**Reading a nanobody interface, one trial at a time**

The surface this binder covers is a shallow patch built from one face of a helix, the strand beside it and a few loops. It is mostly greasy, with acidic side chains set among the hydrophobic ones. It belongs to the target, a putative Se/S carrier protein-like domain-containing protein from Carboxydothermus, and the sequence shown may be one domain of it. The binder is a nanobody. Both the complexes and the binding outcomes described here are computed from models; nothing has been measured.

Target sequence: MRELVFLTFPSIHHLLQLEDILKEKSFKFQMIPLPREIRSDCGTCLLIEKEATENILTLAQKQGIPVEGVYPVTDEKKIRFYQKLFSLM

Starting binder sequence: QVQLVESGGGLVQAGGSLRLSCAASGYSVSDYNSGWYRQAPGKERELVAGIYAGSGWTYYADSVKGRFTISRDNAKNTVYLQMNSLKPEDTAVYYCAAGRFFTPENAYWGQGTQVTVSS

Computed backbone of the complex, before any changes:
């Protein structure tokens, strides 16, 4: 079972900038609505593999793309739901 | 008013260790992302390590991975950088920063503390 992480951003613009890089470099991700328990100015976040998080954050830092928050998916009641969403890509 | 005060810098031999401290006032370290940056002469300031608010997820630059550890103590409102296996290449002024993101334009900054690693 792959562990997942939410990345939050200051704006949809910053999310889309990183998304383009992730597509180019063939990282797996899913754009999803921000979970209600997470507070952010942007109502959309990226769902990524926990194993890829460090590499993705390094790419964002090098490109000057601000990542506001990093949240492991830990809610046992919701893990299966997010795993399904992630597999749709 | 926000204030960040670094301490713990100094001269150390290669292979040695130092622990930097960043005492914060005017906000809670658990509410904002905290980072350690460094700047060597003639180079741009670079993010070395970060700790995200809320989750406590940590980030490390490739050059320090496995050697440096960032942590925070909410009770003391302090952020730490434990630096082990120091190399001459780690010589720089180290800055503590806090903000919503890890960017220079959106962070509060300390005054910096010098770390010098001799061979």
């Amino acid at each position: 079972m792959r562990e997942l992480v939410f990345l939050t951003f200051p704006s949809i613009h910053h999310l889309l900038q990183l998304e383009d890089i992730l597509k180019e470099k063939s990282f797996k991700f899913q754009m999803i609505p921000l979970p209600r328990e997470i507070r952010s100015d942007c109502g959309t976040c990226l769902l990524i593999e926990k194993e890829a998080t460090e590499n993705i954050l390094t790419l964002a830092q090098k490109q000057g793309i601000p990542v506001e928050g990093v949240y492991p998916v830990t809610d046992e009641k919701k893990i299966r739901f997010y795993q399904k969403l992630f597999s749709l890509m | 008013q926000v204030q960040l005060v670094e301490s713990g810098g100094g001269l150390v031999q290669a292979g040695g260790s130092l622990r930097l401290s960043c005492a914060a006032s005017g906000y809670s370290v658990s509410d904002y992302n905290s980072g350690w940056y460094r700047q060597a002469p003639g180079k741009e300031r670079e993010l070395v390590a970060g700790i995200y608010a809320g989750s406590g997820w940590t980030y490390y630059a490739d050059s320090v991975k496995g050697r440096f550890t960032i942590s925070r103590d909410n009770a003391k409102n302090t952020v730490y950088l434990q630096m082990n296996s120091l190399k001459p290449e780690d010589t720089a002024v180290y800055y503590c920063a806090a903000g919503r993101f890890f960017t220079p334009e959106n962070a509060y900054w300390g005054q910096g503390t010098q770390v010098t690693v001799s061979s």

Residues are numbered in order along each chain. On the target, the helix offers T53, E54, L57, T58 and Q61, the strand offers E68 through P72, and the loops add P10, D41 and G64 through V67. In the starting model, the binder's CDR2 does much of the covering. Y52 lies over L57, V67, E68, G69 and V70, W57 reaches V5, K50, T53, V70 and P72, Y59 rests on L57 and T58, and S55 hydrogen-bonds to the backbone of V70. From CDR1, N33 hydrogen-bonds to the backbone of E68. In CDR3, R100 forms salt bridges with D41 and E68, while F101 sits against P10 and P66. Framework residue K65 pairs with E54, and L47 touches Q61. This is the first current lead.

Trial 1. Before I put N33K+Y52I on the order sheet, tell me: does it hurt binding to the target?
Prediction: Yes, binding suffers badly, and the current lead stays. N33 in CDR1 gives up its hydrogen bond to the E68 backbone, and Y52 in CDR2 gives up a broad aromatic contact over L57, V67, E68, G69 and V70. The model finds no dependable placement for the variant, so its new contacts can't be read. One likely factor is that isoleucine lacks the flat ring that covers this patch, but the two mutations are not separated.

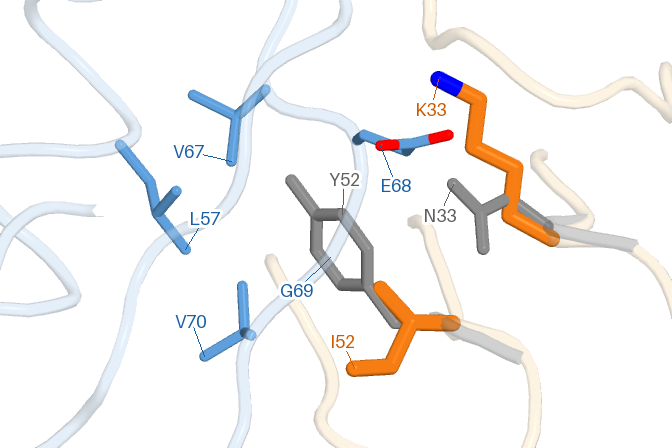
Close-up of N33K+Y52I laid onto the earlier design's pose, with the old side chains in gray, the new ones in orange and target residues L57, V67, E68, G69 and V70 in blue. Each close-up shows one of several predicted models, with close polar atoms joined by dashes; the description keeps to bonds found in a majority of the models.

Trial 2. Does R100G+F101Y hurt the binder's binding?
Prediction: Yes, it hurts binding severely, and the current lead is kept. Both residues are in CDR3. R100 bridges to the acidic D41 and E68, and F101 lies on P10 and P66. The variant's pose is too uncertain to show what replaces them. Glycine has no charge to offer the two acids, which may explain part of the loss, though F101Y changes at the same time.

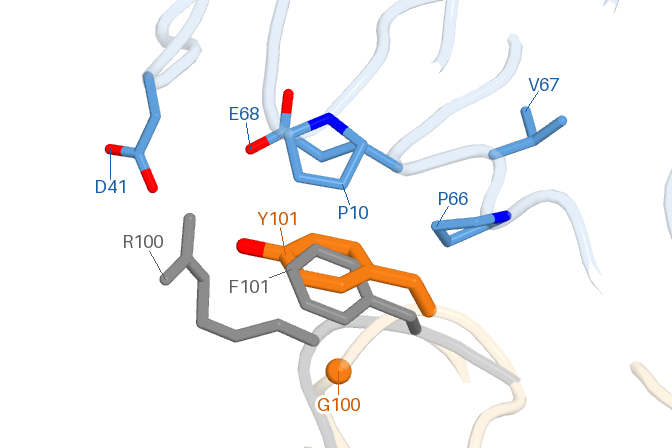
Close-up of R100G+F101Y beside target residues P10, D41, P66, V67 and E68.

Trial 3. What's Y52F+R100G likely to do to binding?
Prediction: Likely diminish it, and by a wide margin; the current lead stands. Y52F keeps the ring in CDR2 that covers L57, V67, E68, G69 and V70 and drops only its hydroxyl. R100G again removes the positive charge facing D41 and E68. No trustworthy pose emerges. The lost charge looks like the more drastic change, but this pair cannot prove it.

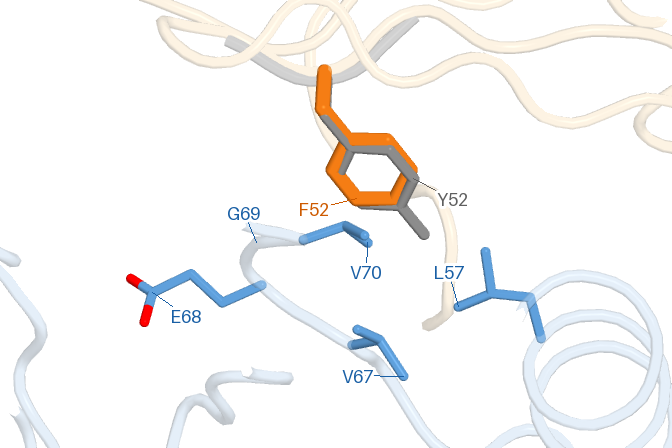
Close-up of Y52F laid onto the earlier design's pose, with target residues L57, V67, E68, G69 and V70.

Trial 4. What is the expected binding outcome of F101W+F102Y?
Prediction: Probably much diminished binding, so the current lead is unchanged. In CDR3, F101 sits on P10 and P66, while its neighbor F102 only grazes Q61. Both replacements are still aromatic, yet the model can't place the variant reliably. Tryptophan's extra bulk may be hard to fit beside the two prolines; the contacts don't settle it, or say which mutation matters more.

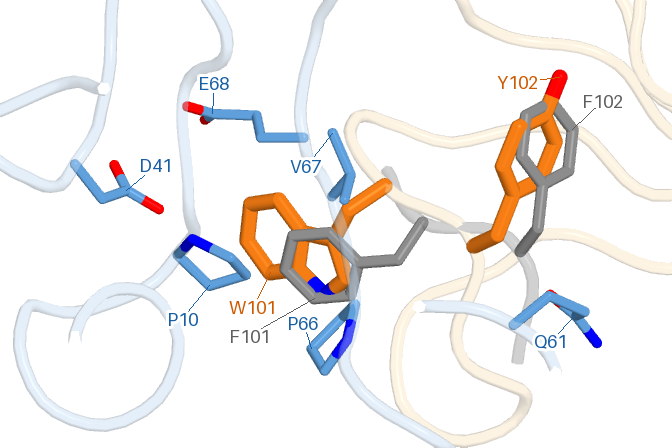
Close-up of F101W+F102Y near target residues P10, D41, Q61, P66, V67 and E68.

Trial 5. Would Y52L+P104S make the binder better?
Prediction: Probably not; it looks far worse, and the current lead remains. Y52 is the broad CDR2 contact on L57 and the strand from E68 to V70, while P104 in CDR3 has no steady contact with the target to lose. The variant's own contacts are unresolved. Leucine is greasy but not aromatic, so it may cover this patch less well, with any effect of P104S left open.

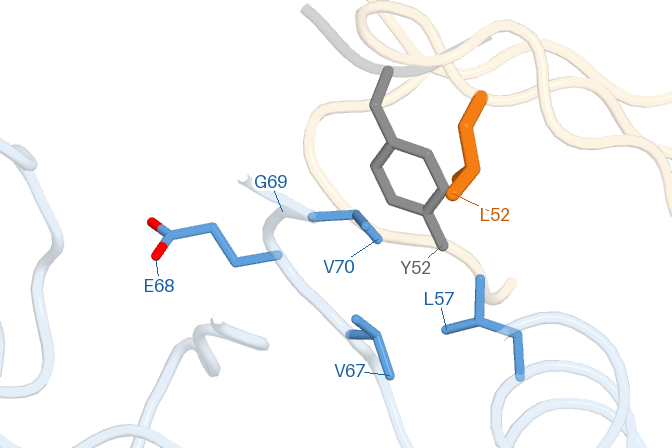
Close-up of Y52L with target residues L57, V67, E68, G69 and V70.

Trial 6. How does the W57Y variant stack up against the current lead on binding?
Prediction: Ahead of it, so W57Y is carried forward. W57 in CDR2 touches V5, K50, T53, V70 and P72. The smaller Y57 keeps T53 and V70, picks up L57 and lets the others go. Nearby, Y59 gains a hydrogen bond to T58. That extra polar contact may help make up for the lost area. Because this mutation is made alone, the predicted gain belongs to it.

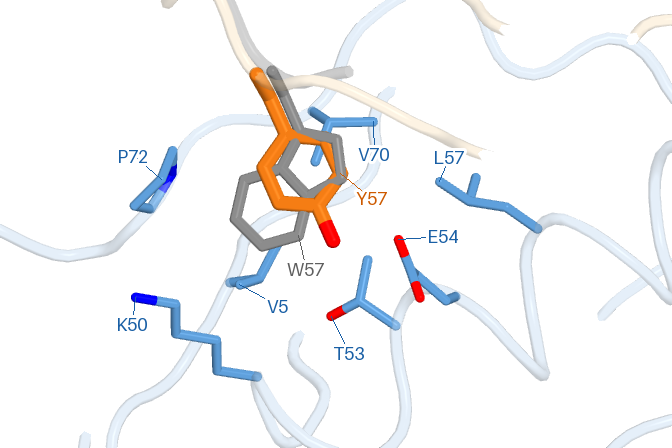
Close-up of W57Y among target residues V5, K50, T53, E54, L57, V70 and P72.

Trial 7. Before I put Y52H+Y59G on the order sheet, tell me: does it hurt binding to the target?
Prediction: Yes, binding drops sharply, and the current lead holds. Both mutations fall in CDR2. Y52 covers E68, G69 and V70; Y59 lies on L57 and T58 and hydrogen-bonds to T58. The model gives no reliable view of the new contacts. Glycine has no side chain to replace what Y59 does, a probable cost, although Y52H may add its own.

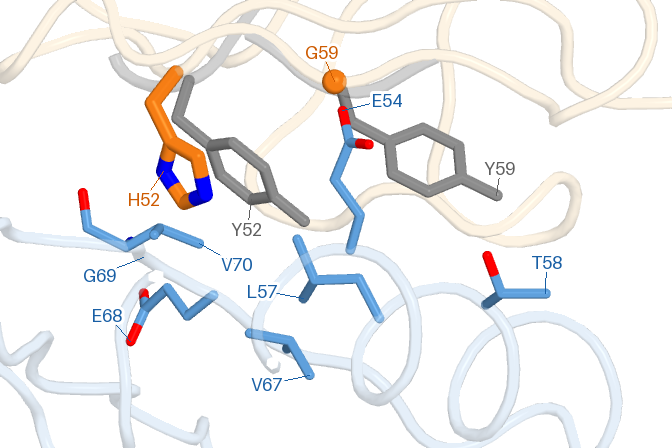
Close-up of Y52H+Y59G laid onto the earlier design's pose, with target residues E54, L57, T58, V67, E68, G69 and V70.

Trial 8. Does S55N+F101Y hurt the binder's binding?
Prediction: No, binding is essentially unchanged, and the pair is not carried forward. In CDR2, N55 keeps the hydrogen bond to the V70 backbone but loses S55's contact with Y71. In CDR3, Y101 stays on P10, P66 and E68, just as F101 does. T103 gains a contact with P66, while N33 loses its hydrogen bond to the E68 backbone. These small gains and losses may simply cancel.

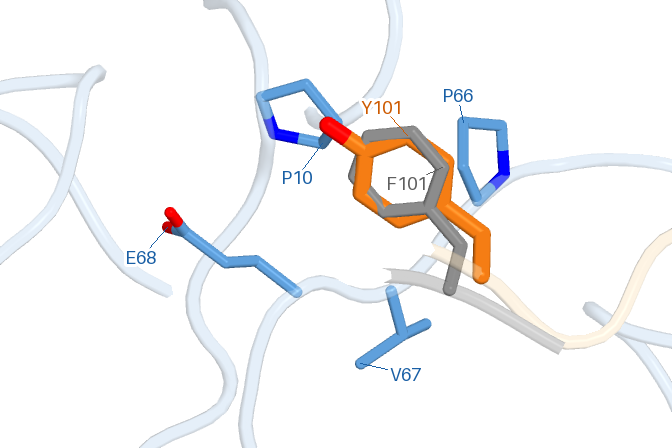
Close-up of F101Y with target residues P10, P66, V67 and E68.

Trial 9. What's N33I+Y52F likely to do to binding?
Prediction: Likely enhance it, and both mutations join the current lead. I33 in CDR1 gives up the hydrogen bond to the E68 backbone and now only brushes V67 and E68. F52 in CDR2 keeps E68, G69 and V70 and adds L57. In CDR3, F102 gains contacts with L57 and Q61 and a backbone-to-backbone hydrogen bond with V67. Y59 loses its packing on T58, and R100 loses its bridge to D41. The added greasy contact plausibly outweighs these losses, but the pair shares the credit.

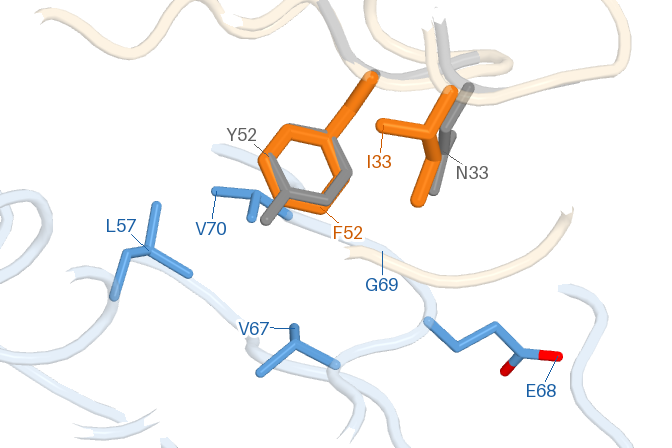
Close-up of N33I+Y52F with target residues L57, V67, E68, G69 and V70.

Trial 10. What is the expected binding outcome of F52Q+F101I?
Prediction: Probably much diminished binding; the current lead is untouched. F52 in CDR2 covers L57, E68, G69 and V70, and F101 in CDR3 covers P10, P66 and E68. Both mutations remove an aromatic ring, and the variant settles into no clear pose. Polar glutamine is a likely poor match for L57 and V70, though F101I could matter as well.

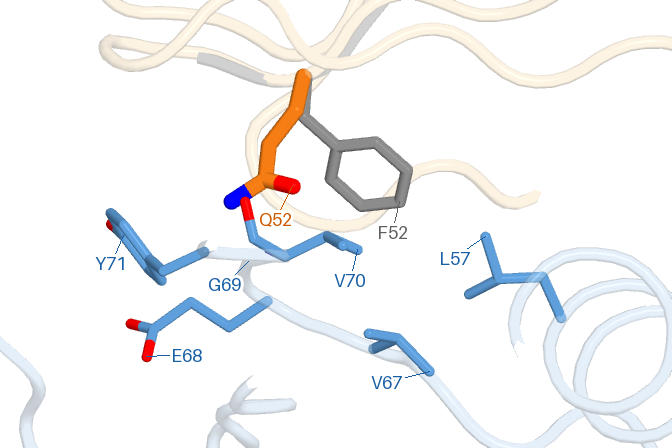
Close-up of F52Q laid onto the earlier design's pose, with target residues L57, V67, E68, G69, V70 and Y71.

Trial 11. Would F52V+Y59V make the binder better?
Prediction: Probably not; it looks far worse, and the current lead stays in place. In CDR2, F52 spans L57, E68, G69 and V70, while Y59 touches E54 and L57 and hydrogen-bonds to T58. The replacement contacts can't be read with any confidence. Valine is small and has no polar group in its side chain, so it cannot keep Y59's side-chain hydrogen bond or match either ring's reach.

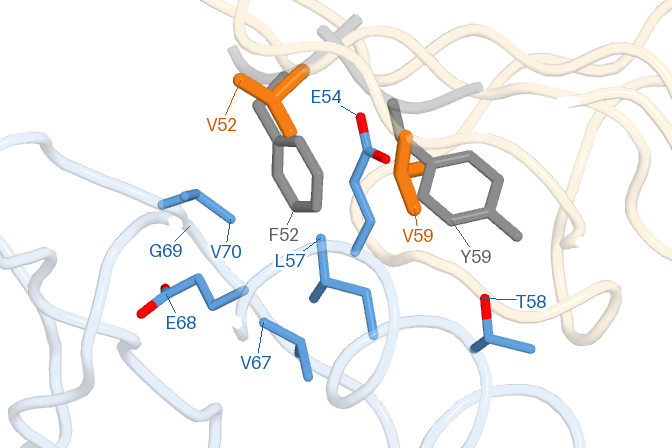
Close-up of F52V+Y59V with target residues E54, L57, T58, V67, E68, G69 and V70.

Trial 12. How does the F52W+Y59R variant stack up against the current lead on binding?
Prediction: Far behind it, so neither mutation is kept. F52 and Y59 are the same CDR2 pair, covering L57, the E68–V70 strand and E54, with Y59 also bonded to T58. No credible pose forms. Arginine's charge could in principle suit E54, so charge alone doesn't explain the drop; the larger tryptophan may crowd the patch, but the contacts leave this open.

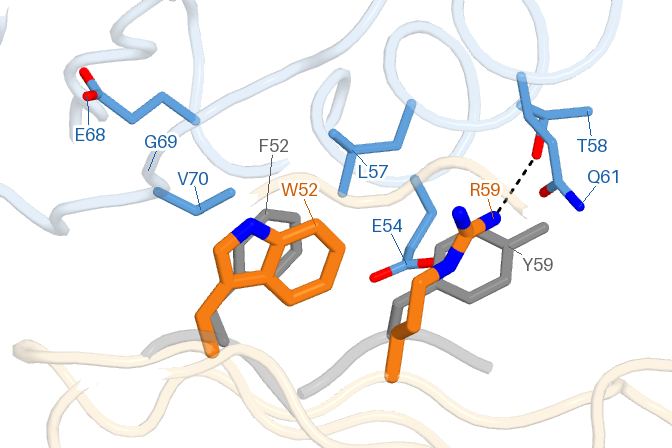
Close-up of F52W+Y59R with target residues E54, L57, T58, Q61, E68, G69 and V70.

Trial 13. Before I put S55N+F101Y on the order sheet, tell me: does it hurt binding to the target?
Prediction: No, it actually helps, and both mutations are carried forward. This is the pair from trial 8, now placed on a lead that has I33 and F52. N55 again keeps the hydrogen bond to the V70 backbone and drops S55's contact with Y71, and Y101 holds P10, P66 and E68. This time there is no N33 hydrogen bond to lose, which may account for the different result. The direct contacts alone don't explain the gain.

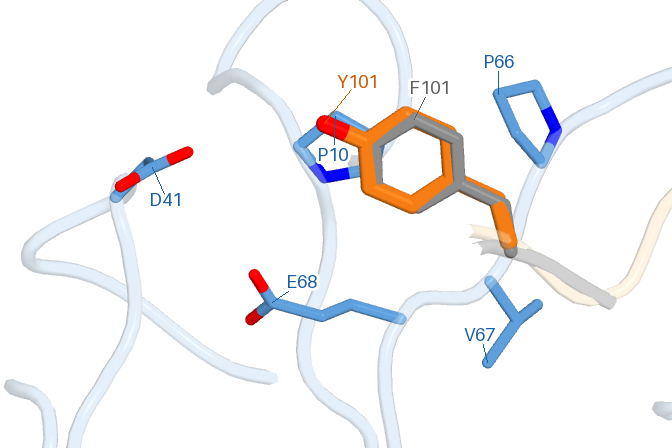
Close-up of F101Y with target residues P10, D41, P66, V67 and E68.

Trial 14. Does Y59L+F102S hurt the binder's binding?
Prediction: Yes, it hurts binding greatly, and the current lead remains. Here the contacts can be followed. In CDR2, L59 keeps L57 but loses E54, T58 and the hydrogen bond to T58. In CDR3, S102 keeps its backbone bond with V67 and adds a side-chain one, yet no longer covers L57 or Q61. R100 regains a salt bridge with E68, while Y60 and P104 lose contacts with E54 and Q61. Trading a large ring for a small polar side chain probably costs more than the new bonds return, with Y59L a possible contributor.

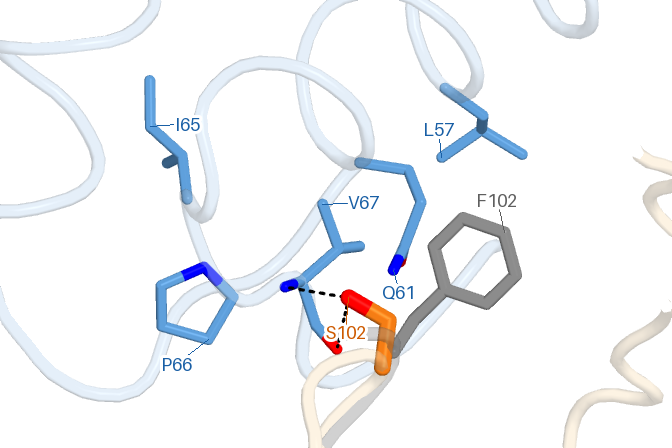
Close-up of F102S with target residues L57, Q61, I65, P66 and V67.

Trial 15. What's Y57R+Y101K likely to do to binding?
Prediction: Likely diminish it heavily; the current lead is unaltered. Y57 in CDR2 rests on T53, V70 and P72, and Y101 in CDR3 on P10, P66 and E68. The variant has no dependable pose. Charged side chains are a probable mismatch for the valine and prolines here, even with acidic E68 near position 101. Which mutation does more damage is unknown.

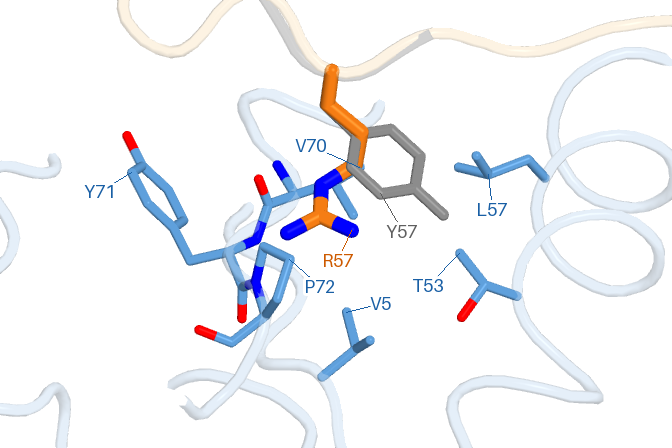
Close-up of Y57R laid onto the earlier design's pose, with target residues V5, T53, L57, V70, Y71 and P72.

Trial 16. What is the expected binding outcome of N55H+T103R?
Prediction: Probably greatly diminished binding, leaving the current lead as it is. N55 in CDR2 hydrogen-bonds to the V70 backbone, and T103 in CDR3 touches P66. The model cannot say where the new side chains go. Both are bulkier than what they replace, so crowding is possible, but nothing here separates the two effects.

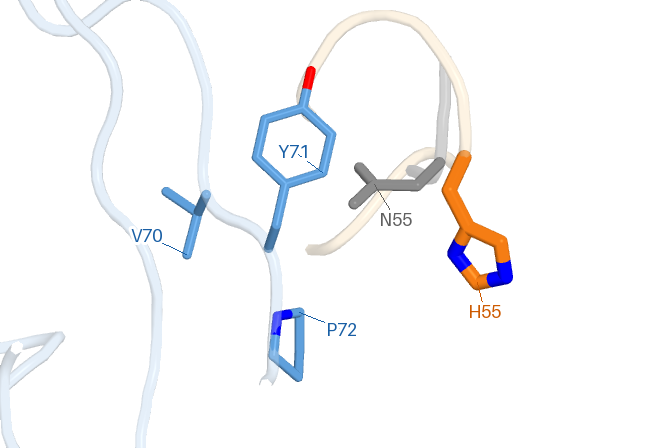
Close-up of N55H laid onto the earlier design's pose, with target residues V70, Y71 and P72.

Trial 17. Would Y101F+F102Q make the binder better?
Prediction: Probably not; it looks far worse, and the current lead is retained. F101 keeps P10, P66 and E68. Q102, beside it in CDR3, keeps L57 and the backbone bond with V67 but loses its packing on Q61 and V67. Elsewhere, L47 loses Q61, Y59 loses its hydrogen bond to T58, and T103 loses P66. Swapping a greasy ring for a polar chain at position 102 is the likelier problem, since position 101 keeps its contacts, but the pair is untested apart.

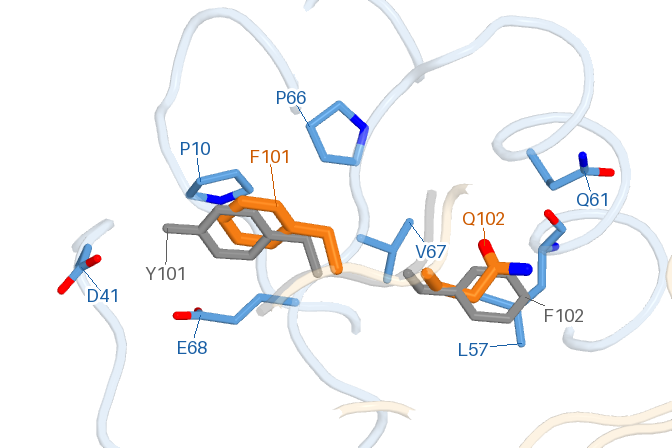
Close-up of Y101F+F102Q with target residues P10, D41, L57, Q61, P66, V67 and E68.

The overall best is the design from trial 13, which carries N33I, Y52F, S55N, W57Y and F101Y. It is predicted to bind far better than the starting binder.

Final binder sequence: QVQLVESGGGLVQAGGSLRLSCAASGYSVSDYISGWYRQAPGKERELVAGIFAGNGYTYYADSVKGRFTISRDNAKNTVYLQMNSLKPEDTAVYYCAAGRYFTPENAYWGQGTQVTVSS

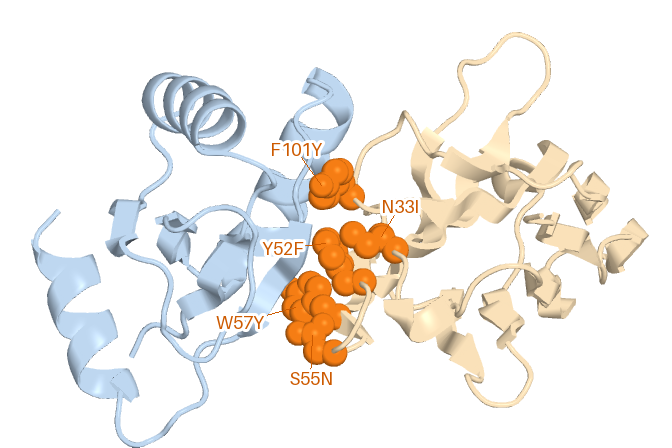
The whole final complex, with the target in pale blue, the binder in pale orange and the side chains that differ from the start as orange spheres.

What does this target want from a binder? The predictions favor aromatic side chains over its greasy patch. Position 52 does best as phenylalanine, over L57 and the E68–V70 strand; every other replacement tried there falls far behind, though always alongside a second mutation. Position 57 favors tyrosine over tryptophan, the one preference tested alone. Position 59 favors tyrosine, which combines ring contact with a hydrogen bond to T58. Position 102 favors phenylalanine against L57, Q61 and V67, and position 101 accepts phenylalanine or tyrosine beside P10 and P66.

Around that core, position 55 needs a small polar side chain that can reach the V70 backbone; serine and asparagine both do. Position 33 does not need its hydrogen bond, since isoleucine is accepted in the winning combination. K65 is worth keeping for its salt bridge with E54. R100 also deserves caution: both variants with glycine there fall far behind, even though the final model shows no direct contact for it. What to avoid, as far as paired mutations can show, is shrinking the rings at 52, 59 and 102, or placing charge at 57 and 101.